The target is a bacterial toxin, or possibly one domain of it.

Target sequence: MRVVKETFGFDWDEGNREKPRSHGLTPEETEEAFFDENKVAFADWKHSAKEQRITLLGKTKKGRLLNITYMIRAKKIRIITARPINRKEVALYEKAA

Starting nanobody, numbered sequentially along the chain: QVQLVETGGGLVQAGGSLRLSCATSGFLSRINDSGWYRQAPGKERELVASILSSGYTKYADSVKGRFTISRDNAKNTISLEMNSLKPDDTAVYYCNIILKSIFGETNWGQGTQVTVSS

Backbone model:
Amino acid sequence: MRVVKETFGFDWDEGNREKPRSHGLTPEETEEAFFDENKVAFADWKHSAKEQRITLLGKTKKGRLLNITYMIRAKKIRIITARPINRKEVALYEKAA
Amino acid sequence: QVQLVETGGGLVQAGGSLRLSCATSGFLSRINDSGWYRQAPGKERELVASILSSGYTKYADSVKGRFTISRDNAKNTISLEMNSLKPDDTAVYYCNIILKSIFGETNWGQGTQVTVSS
């Protein structure tokens, strides 16, 4: 089954659609962070053997700060993990904003 | 679409220095993050150094203290100064950027070979 939002530049399937829910996030909430004008995206330093992973720090419409790991695949954003931001990451977001 | 061209690779003796440059076709003000990656034969590509638009830098432990990443907005270049080179630094070095756009698009250069002989 195809996810409605894949036509908006996001790549969702059964392999990743439930990843945000482990932290109480919907796929829609994770997508909102990409539209934060103050978001910051930078290379993910954790091991990612074959494809570049990118970390995004961004805010949802309701003001929740997220850390999202994603990759670009076939010109779409594929979200790998999403979780709330931690204290160490707040400074990165605020300084870049 | 930002195009990237790496230069500055070559053959150098262990303990020597090289300076890599990455010329971008666009303004660096449109780039959130820039980085240098490397890939040695038979190994996976690894992140070596990154610099955010804020000026924040980060380095792989294996190169910390020896390599310096910098960006020059006037010349639209991202540079990697490599000192105290070791044979283990032998690799193809790639420049990469992450744009400020909604999708955070990335792009890669074609790579430049660095060979460090003992």
């Amino acid at each position: 089954m195809r996810v409605v939002k894949e036509t908006f530049g996001f790549d969702w399937d059964e392999g990743n659609r439930e990843k945000p829910r482990s932290h109480g996030l919907t796929p829609e909430e994770t997508e909102e962070a990409f539209f934060d004008e103050n978001k910051v995206a930078f290379a993910d330093w954790k091991h990612s053997a074959k494809e570049q992973r990118i970390t995004l720090l961004g805010k949802t419409k309701k003001g929740r700060l997220l850390n999202i790991t994603y990759m670009i695949r076939a010109k779409k954003i594929r979200i790998i993990t999403a979780r709330p931001i931690n204290r160490k990451e707040v400074a990165l977001y605020e300084k870049a904003a | 679409q930002v195009q990237l061209v790496e230069t500055g690779g070559g053959l150098v003796q262990a303990g020597g220095s090289l300076r890599l440059s990455c010329a971008t076709s666009g303004f660096l003000s449109r780039i959130n993050d820039s980085g240098w990656y490397r890939q040695a034969p038979g190994k996976e590509r690894e992140l070596v150094a990154s610099i955010l638009s804020s000026g924040y830098t980060k380095y792989a432990d294996s190169v910390k203290g020896r390599f310096t990443i910098s960006r020059d907005n006037a010349k639209n270049t991202i540079s990697l100064e490599m000192n105290s080179l070791k044979p283990d630094d032998t690799a193809v070095y790639y420049c990469n950027i992450i744009l400020k756009s909604i999708f955070g698009e990335t792009n890669w250069g074609q790579g430049t070979q660095v060979t460090v002989s003992s």

All structures here are computed rather than measured, as is every verdict on whether a change strengthens, weakens or preserves binding.

## Trial 1: K58E

Following K58E in CDR2, how does the binder compare with its parent sequence, the starting nanobody?

Prediction: It binds far worse.

The binder's K58 rests against the target's W45, while the glutamate variant cannot be placed reliably. Lysine's long carbon chain and positive tip suit an aromatic ring, and a shorter, negative side chain probably forfeits that fit.

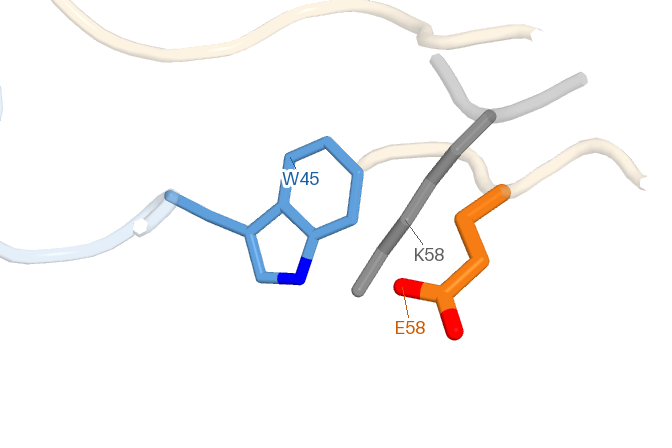
K58E beside the target's W45, with the old side chain gray, the new one orange and target residues blue. The close-ups each come from a single predicted structure, whose polar contacts are dashed; only those that persist from model to model count as bonds in the text.

## Trial 2: Y56F

Does Y56F, in CDR2, bind at least as well as the parent sequence?

Prediction: Yes, it matches it.

Neither ring makes lasting contact with the target, so the tyrosine hydroxyl seems to have little to do here. A tie leaves the parent sequence in place.

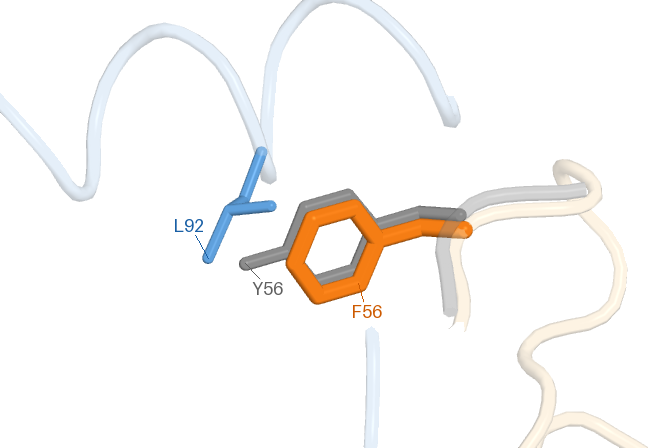
Y56F with the target's L92.

## Trial 3: I102Q

How would you describe the binding of I102Q, a CDR3 variant?

Prediction: It binds much as the parent sequence does.

Isoleucine leans on the target's F35, whereas polar glutamine finds no regular partner. This hydrophobic contact appears dispensable.

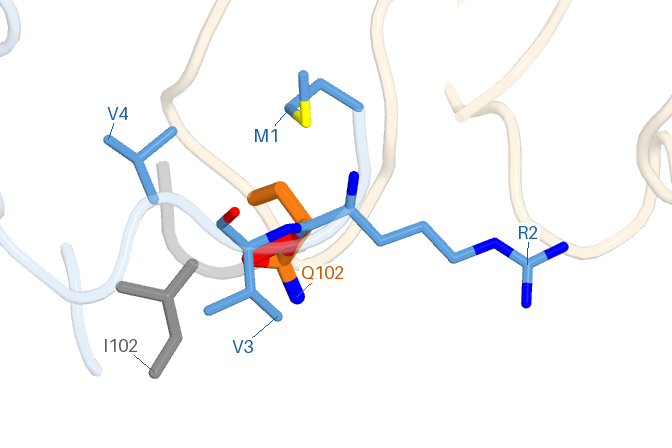
I102Q with the target's M1, R2, V3 and V4, the old binder laid onto the new pose.

## Trial 4: I102L

After I102L, how does binding compare with the parent sequence?

Prediction: It is comparable.

Leucine keeps the contact with the target's F35 and adds F8 and F34, while the binder's F103 reaches the target's T7. Since neither losing nor extending the contact matters much, position 102 looks permissive.

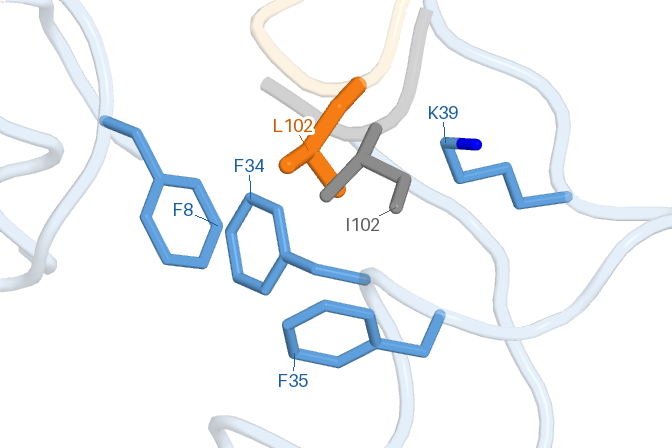
I102L with the target's F8, F34, F35 and K39.

## Trial 5: N32Q

Can N32Q, in CDR1, hold its own against the parent sequence?

Prediction: Yes, the two are about level.

Asparagine only grazes the target's K39, V40 and A41. Glutamine, one carbon longer, settles against V40 and A41, but that closer fit brings no clear advantage and the change is not kept.

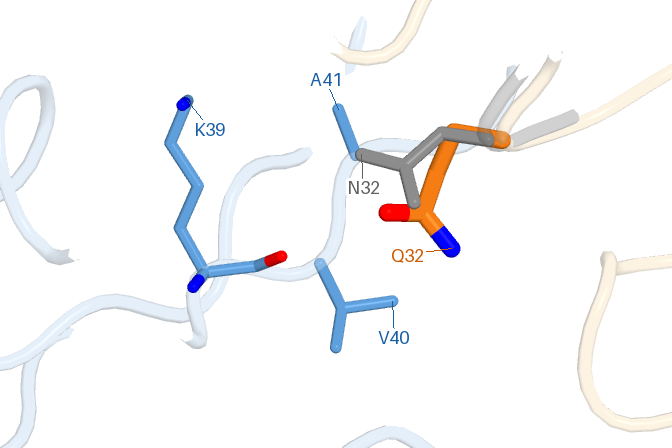
N32Q with the target's K39, V40 and A41.

## Trial 6: I98E

How does the CDR3 variant I98E bind, relative to the parent sequence?

Prediction: Far more weakly.

The binder's I98 nestles among the target's A41, F42, A43 and I54. With glutamate, no dependable binding arrangement emerges. The likely cause is the cost of stripping water from a charge and burying it in a nonpolar patch.

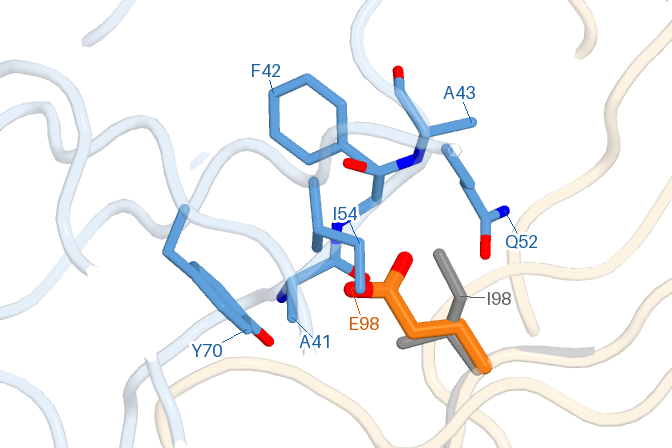
I98E with the target's A41, F42, A43, Q52, I54 and Y70, the variant laid onto the earlier design's pose.

## Trial 7: S50I

With S50I in CDR2, how does the binder compare with the parent sequence?

Prediction: It binds worse.

Serine both touches the target's W45 and hydrogen bonds to it, while the isoleucine variant's placement is uncertain. Isoleucine has no hydroxyl and needs more room, and either difference could be responsible.

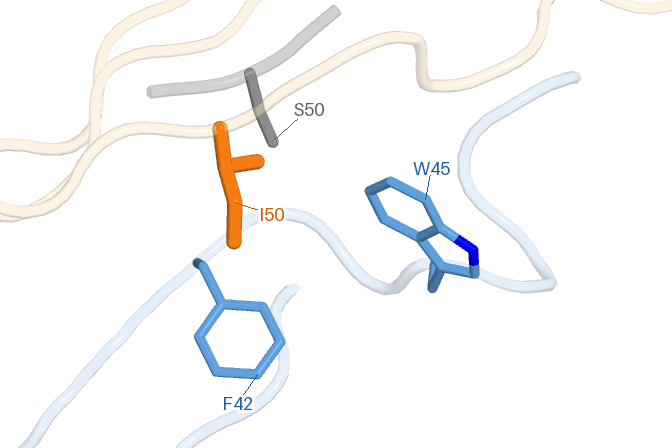
S50I with the target's F42 and W45.

## Trial 8: D33P

If the parent sequence sets the bar, does D33P in CDR1 clear it?

Prediction: No, it falls far short.

Aspartate lies against the target's F42 and hydrogen bonds to the backbone of A43. The proline variant yields no trustworthy complex. Proline restricts the backbone and lacks an amide hydrogen, so it may distort CDR1 as well as remove aspartate's contacts.

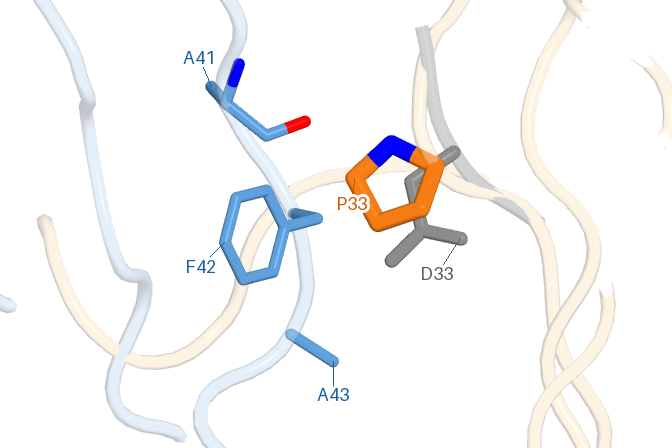
D33P with the target's A41, F42 and A43, the variant laid onto the earlier design's pose.

## Trial 9: S101K

What does S101K, in CDR3, do to binding?

Prediction: It leaves it about the same as in the parent sequence.

The backbone of S101 hydrogen bonds to the target's K39, which lysine merely brushes. The binder also repositions: its Y37 loses a hydrogen bond to the target's Q52, and its T106 leaves the target's I54. The contacts do not explain why these losses cost so little.

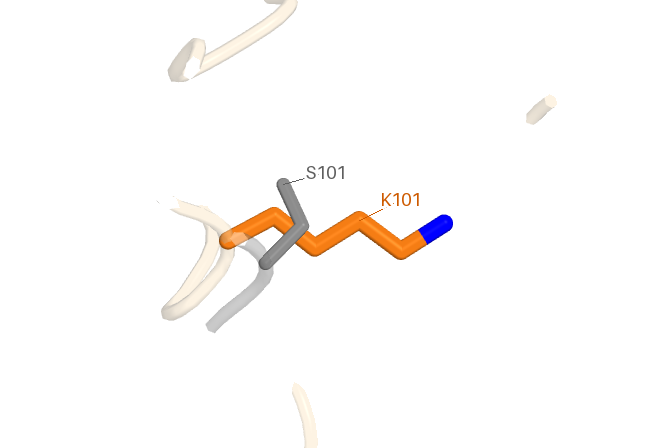
S101K, with no target residue close enough to draw.

## Trial 10: D33H

Following D33H, how does the binder measure up to the parent sequence?

Prediction: It binds comparably.

Histidine sits against the target's F42 and A43 without aspartate's hydrogen bond. Neither that bond nor the negative charge seems essential, which points to backbone shape as proline's problem at this position.

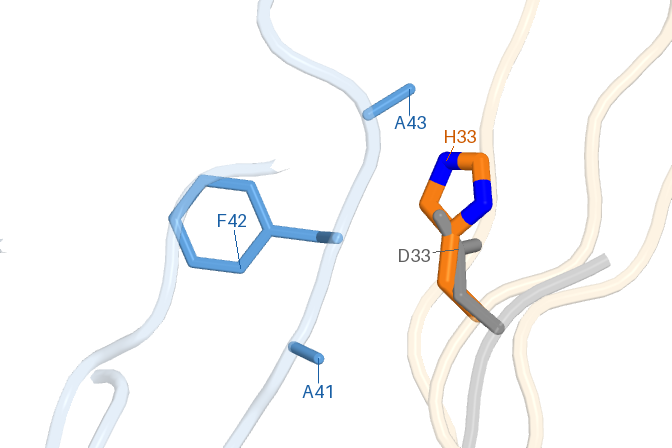
D33H with the target's A41, F42 and A43.

## Trial 11: G104P

Is G104P, in CDR3, at least the equal of the parent sequence?

Prediction: Yes, and it surpasses it.

Glycine only skims the target's I54 and Y70. Proline fits against K39, A41 and L56, and its backbone hydrogen bonds to Y70. Elsewhere, the binder's S54, F103 and E105 gain contacts with the target's K95, F34 and I72 respectively, while its N96 loses a hydrogen bond to Q52.

The ring plausibly fills vacant space and stiffens CDR3 in a useful shape. This variant becomes the parent sequence.

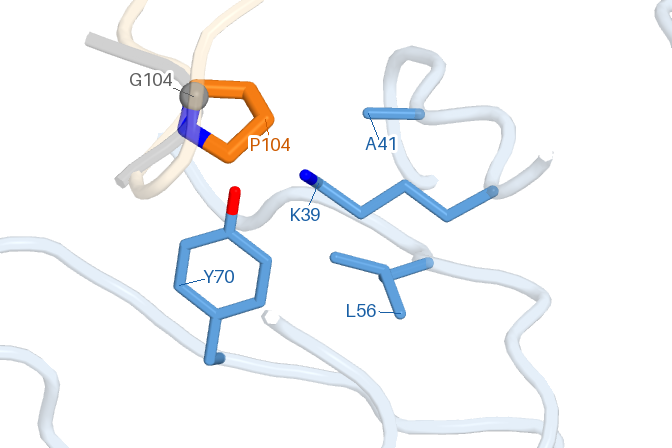
G104P with the target's K39, A41, L56 and Y70.

## Trial 12: G55R

How would you describe the binding of G55R, a CDR2 variant?

Prediction: It binds about as tightly as the parent sequence.

Glycine has no regular target partner, and arginine just grazes the target's K95. The binder's N32 gains a hydrogen bond to the target's A41 backbone and its L52 reaches V40 and L92, but its S54 leaves K95. These shifts may offset one another, and the change is not kept.

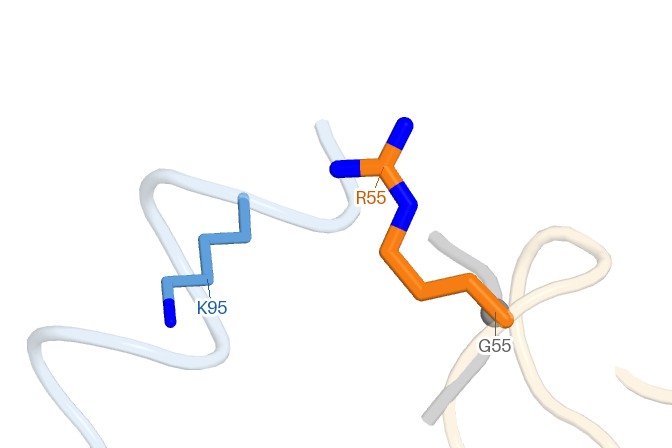
G55R with the target's K95.

## Trial 13: N32Q

With G104P in place, how does N32Q compare with the parent sequence?

Prediction: It binds better.

Where asparagine skims the target's K39, V40 and A41, glutamine now hydrogen bonds to the backbones of K39 and A41 and rests on V40. These bonds were absent in trial 5. The binder's P104 touches K39 and A41 too, so it may position this strand within reach of the longer amide. The parent sequence now carries N32Q+G104P.

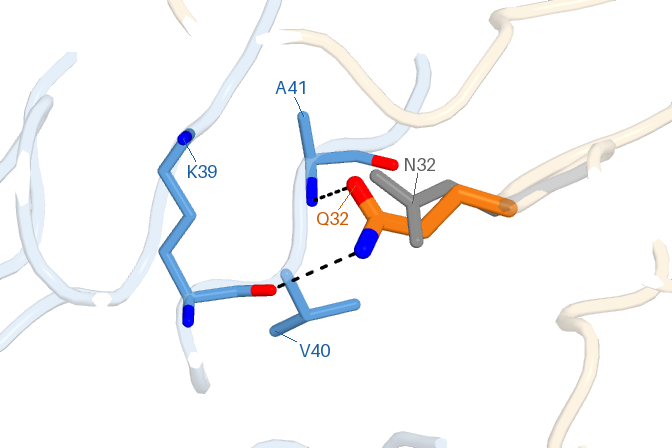
N32Q with the target's K39, V40 and A41.

## Trial 14: E105R

Does E105R, in CDR3, meet the standard of the parent sequence?

Prediction: Yes, it matches it.

Glutamate and arginine both lie against the target's I72, suggesting that their carbon chains matter more than their charge. The binder's framework residue E44 loses touch with the target's A49 at no evident cost.

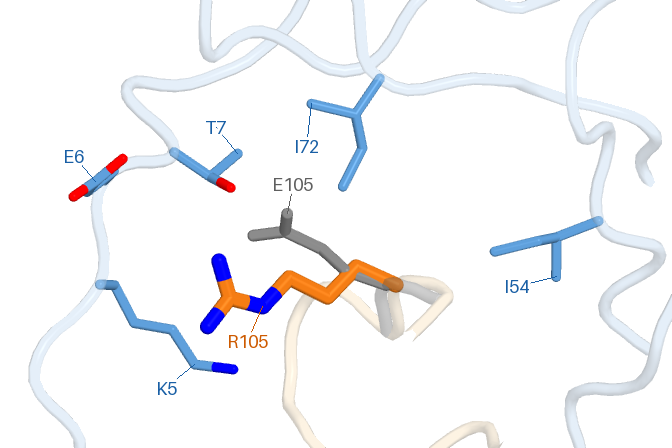
E105R with the target's K5, E6, T7, I54 and I72.

## Trial 15: Y56K

How tightly does Y56K bind, compared with the parent sequence?

Prediction: More weakly.

In this parent sequence, the binder's Y56 rests on L92 in a target helix. Lysine hardly reaches L92, and the binder's Q32 loses its hydrogen bond to the target's K39 backbone. A broad ring probably covers leucine better than a flexible, charged chain can.

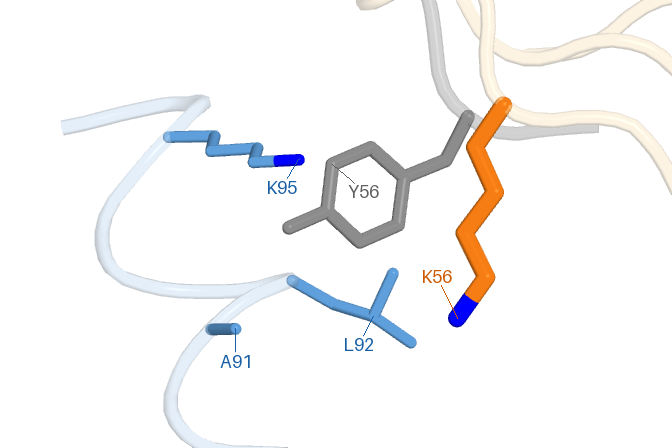
Y56K with the target's A91, L92 and K95.

## Trial 16: Y56F

Following Y56F, how does the binder compare with the present parent sequence?

Prediction: It binds comparably.

Phenylalanine preserves tyrosine's contact with the target's L92. Set beside the lysine result, this suggests that the ring is useful and the hydroxyl optional.

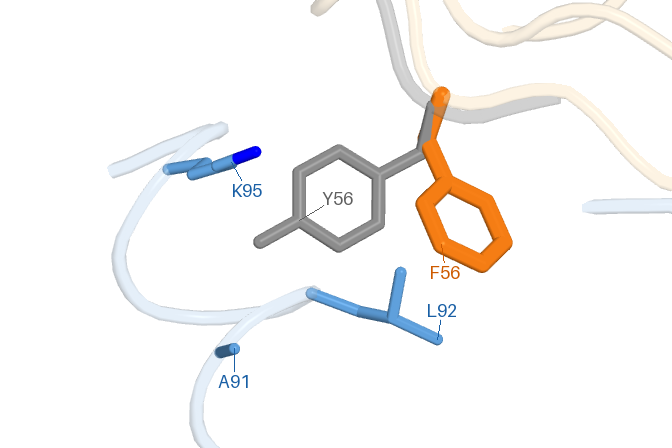
Y56F with the target's A91, L92 and K95.

## Trial 17: G55R

Added to N32Q+G104P, does G55R at least match the parent sequence?

Prediction: Yes, and it exceeds it.

Neither glycine nor arginine holds a lasting target contact, but the binder's L52 gains the target's V40, L92 and A96. Replacing flexible glycine may reshape CDR2 and so act indirectly. However, L52 also reached V40 and L92 in trial 12, so the contacts only partly explain the difference. G55R joins the parent sequence.

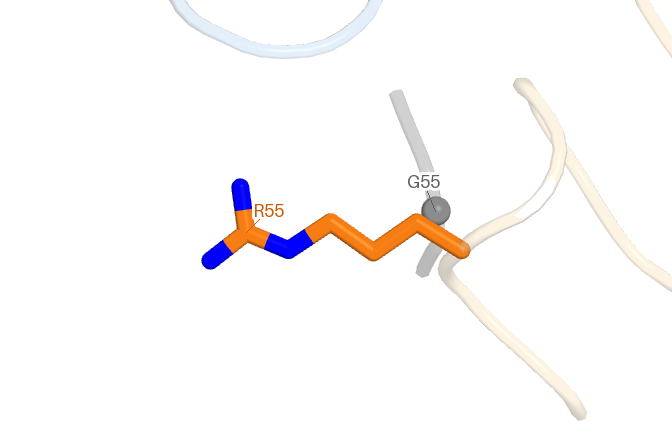
G55R, with no target residue close enough to draw.

## Trial 18: Y59F

What does Y59F, in CDR2, do to binding?

Prediction: It stays about level with the parent sequence.

Both rings make only glancing contact with the target's W45, so the hydroxyl appears to contribute little. The binder's P104 loses contact with the target's L56 without a noticeable penalty.

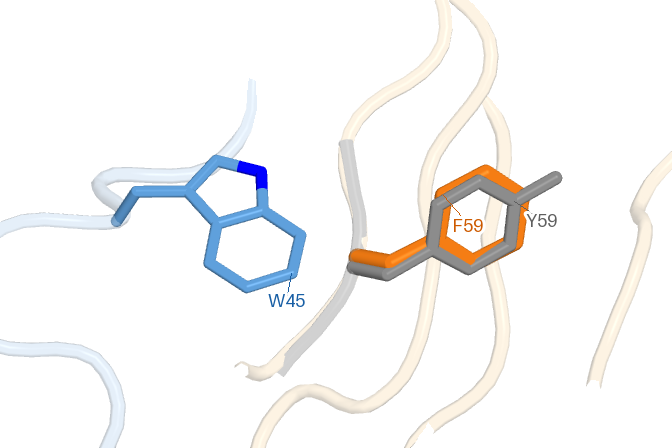
Y59F with the target's W45.

## Trial 19: Y56F

With R55 next door, how does Y56F compare with the parent sequence?

Prediction: It binds comparably.

Tyrosine now touches the target's L92 and A96. Phenylalanine keeps both and adds K95, but either ring seems to serve, and tyrosine stays.

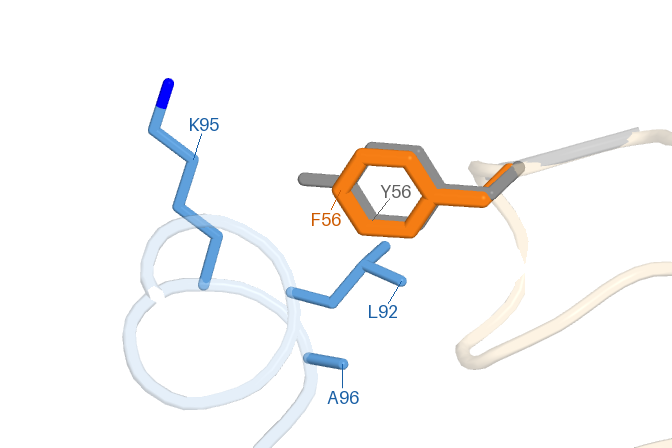
Y56F with the target's L92, K95 and A96.

## What this target wants

The best design is N32Q+G55R+G104P. It is predicted to bind far better than the starting nanobody, with moderate confidence in the modelled interface.

Final sequence: QVQLVETGGGLVQAGGSLRLSCATSGFLSRIQDSGWYRQAPGKERELVASILSSRYTKYADSVKGRFTISRDNAKNTISLEMNSLKPDDTAVYYCNIILKSIFPETNWGQGTQVTVSS

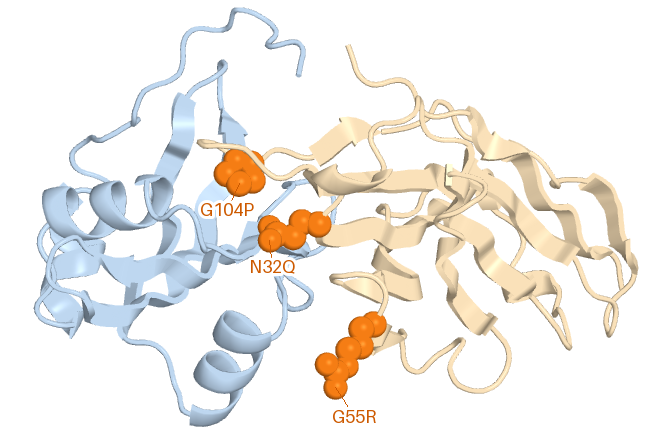
The final complex, with the target pale blue, the binder pale orange and side chains that differ from the start as orange spheres.

The predictions favor a hydrophobic binder residue at 98, against the target's F42 and I54. They also favor proline at 104, beside the target's K39, A41 and L56, together with glutamine at 32 to hydrogen bond to that strand's backbone. Around the target's W45, they favor the binder's small, polar S50 and long, positive K58.

Near the target's L92 and A96, the preference is for an aromatic ring at binder position 56, with arginine at 55 apparently helping L52 make contact. The binder's F103, against the target's F10, F34, F35 and I77, and its T106 and W108, hydrogen bonded to Q52, complete the main contacts, though none was varied.

Binder positions 59, 101, 102 and 105 tolerate the changes tried, and 33 accepts histidine. The predictions argue against glutamate at 58 or 98, proline at 33, isoleucine at 50 and lysine at 56. They also reward retesting, since N32Q and G55R each help only once other changes are in place.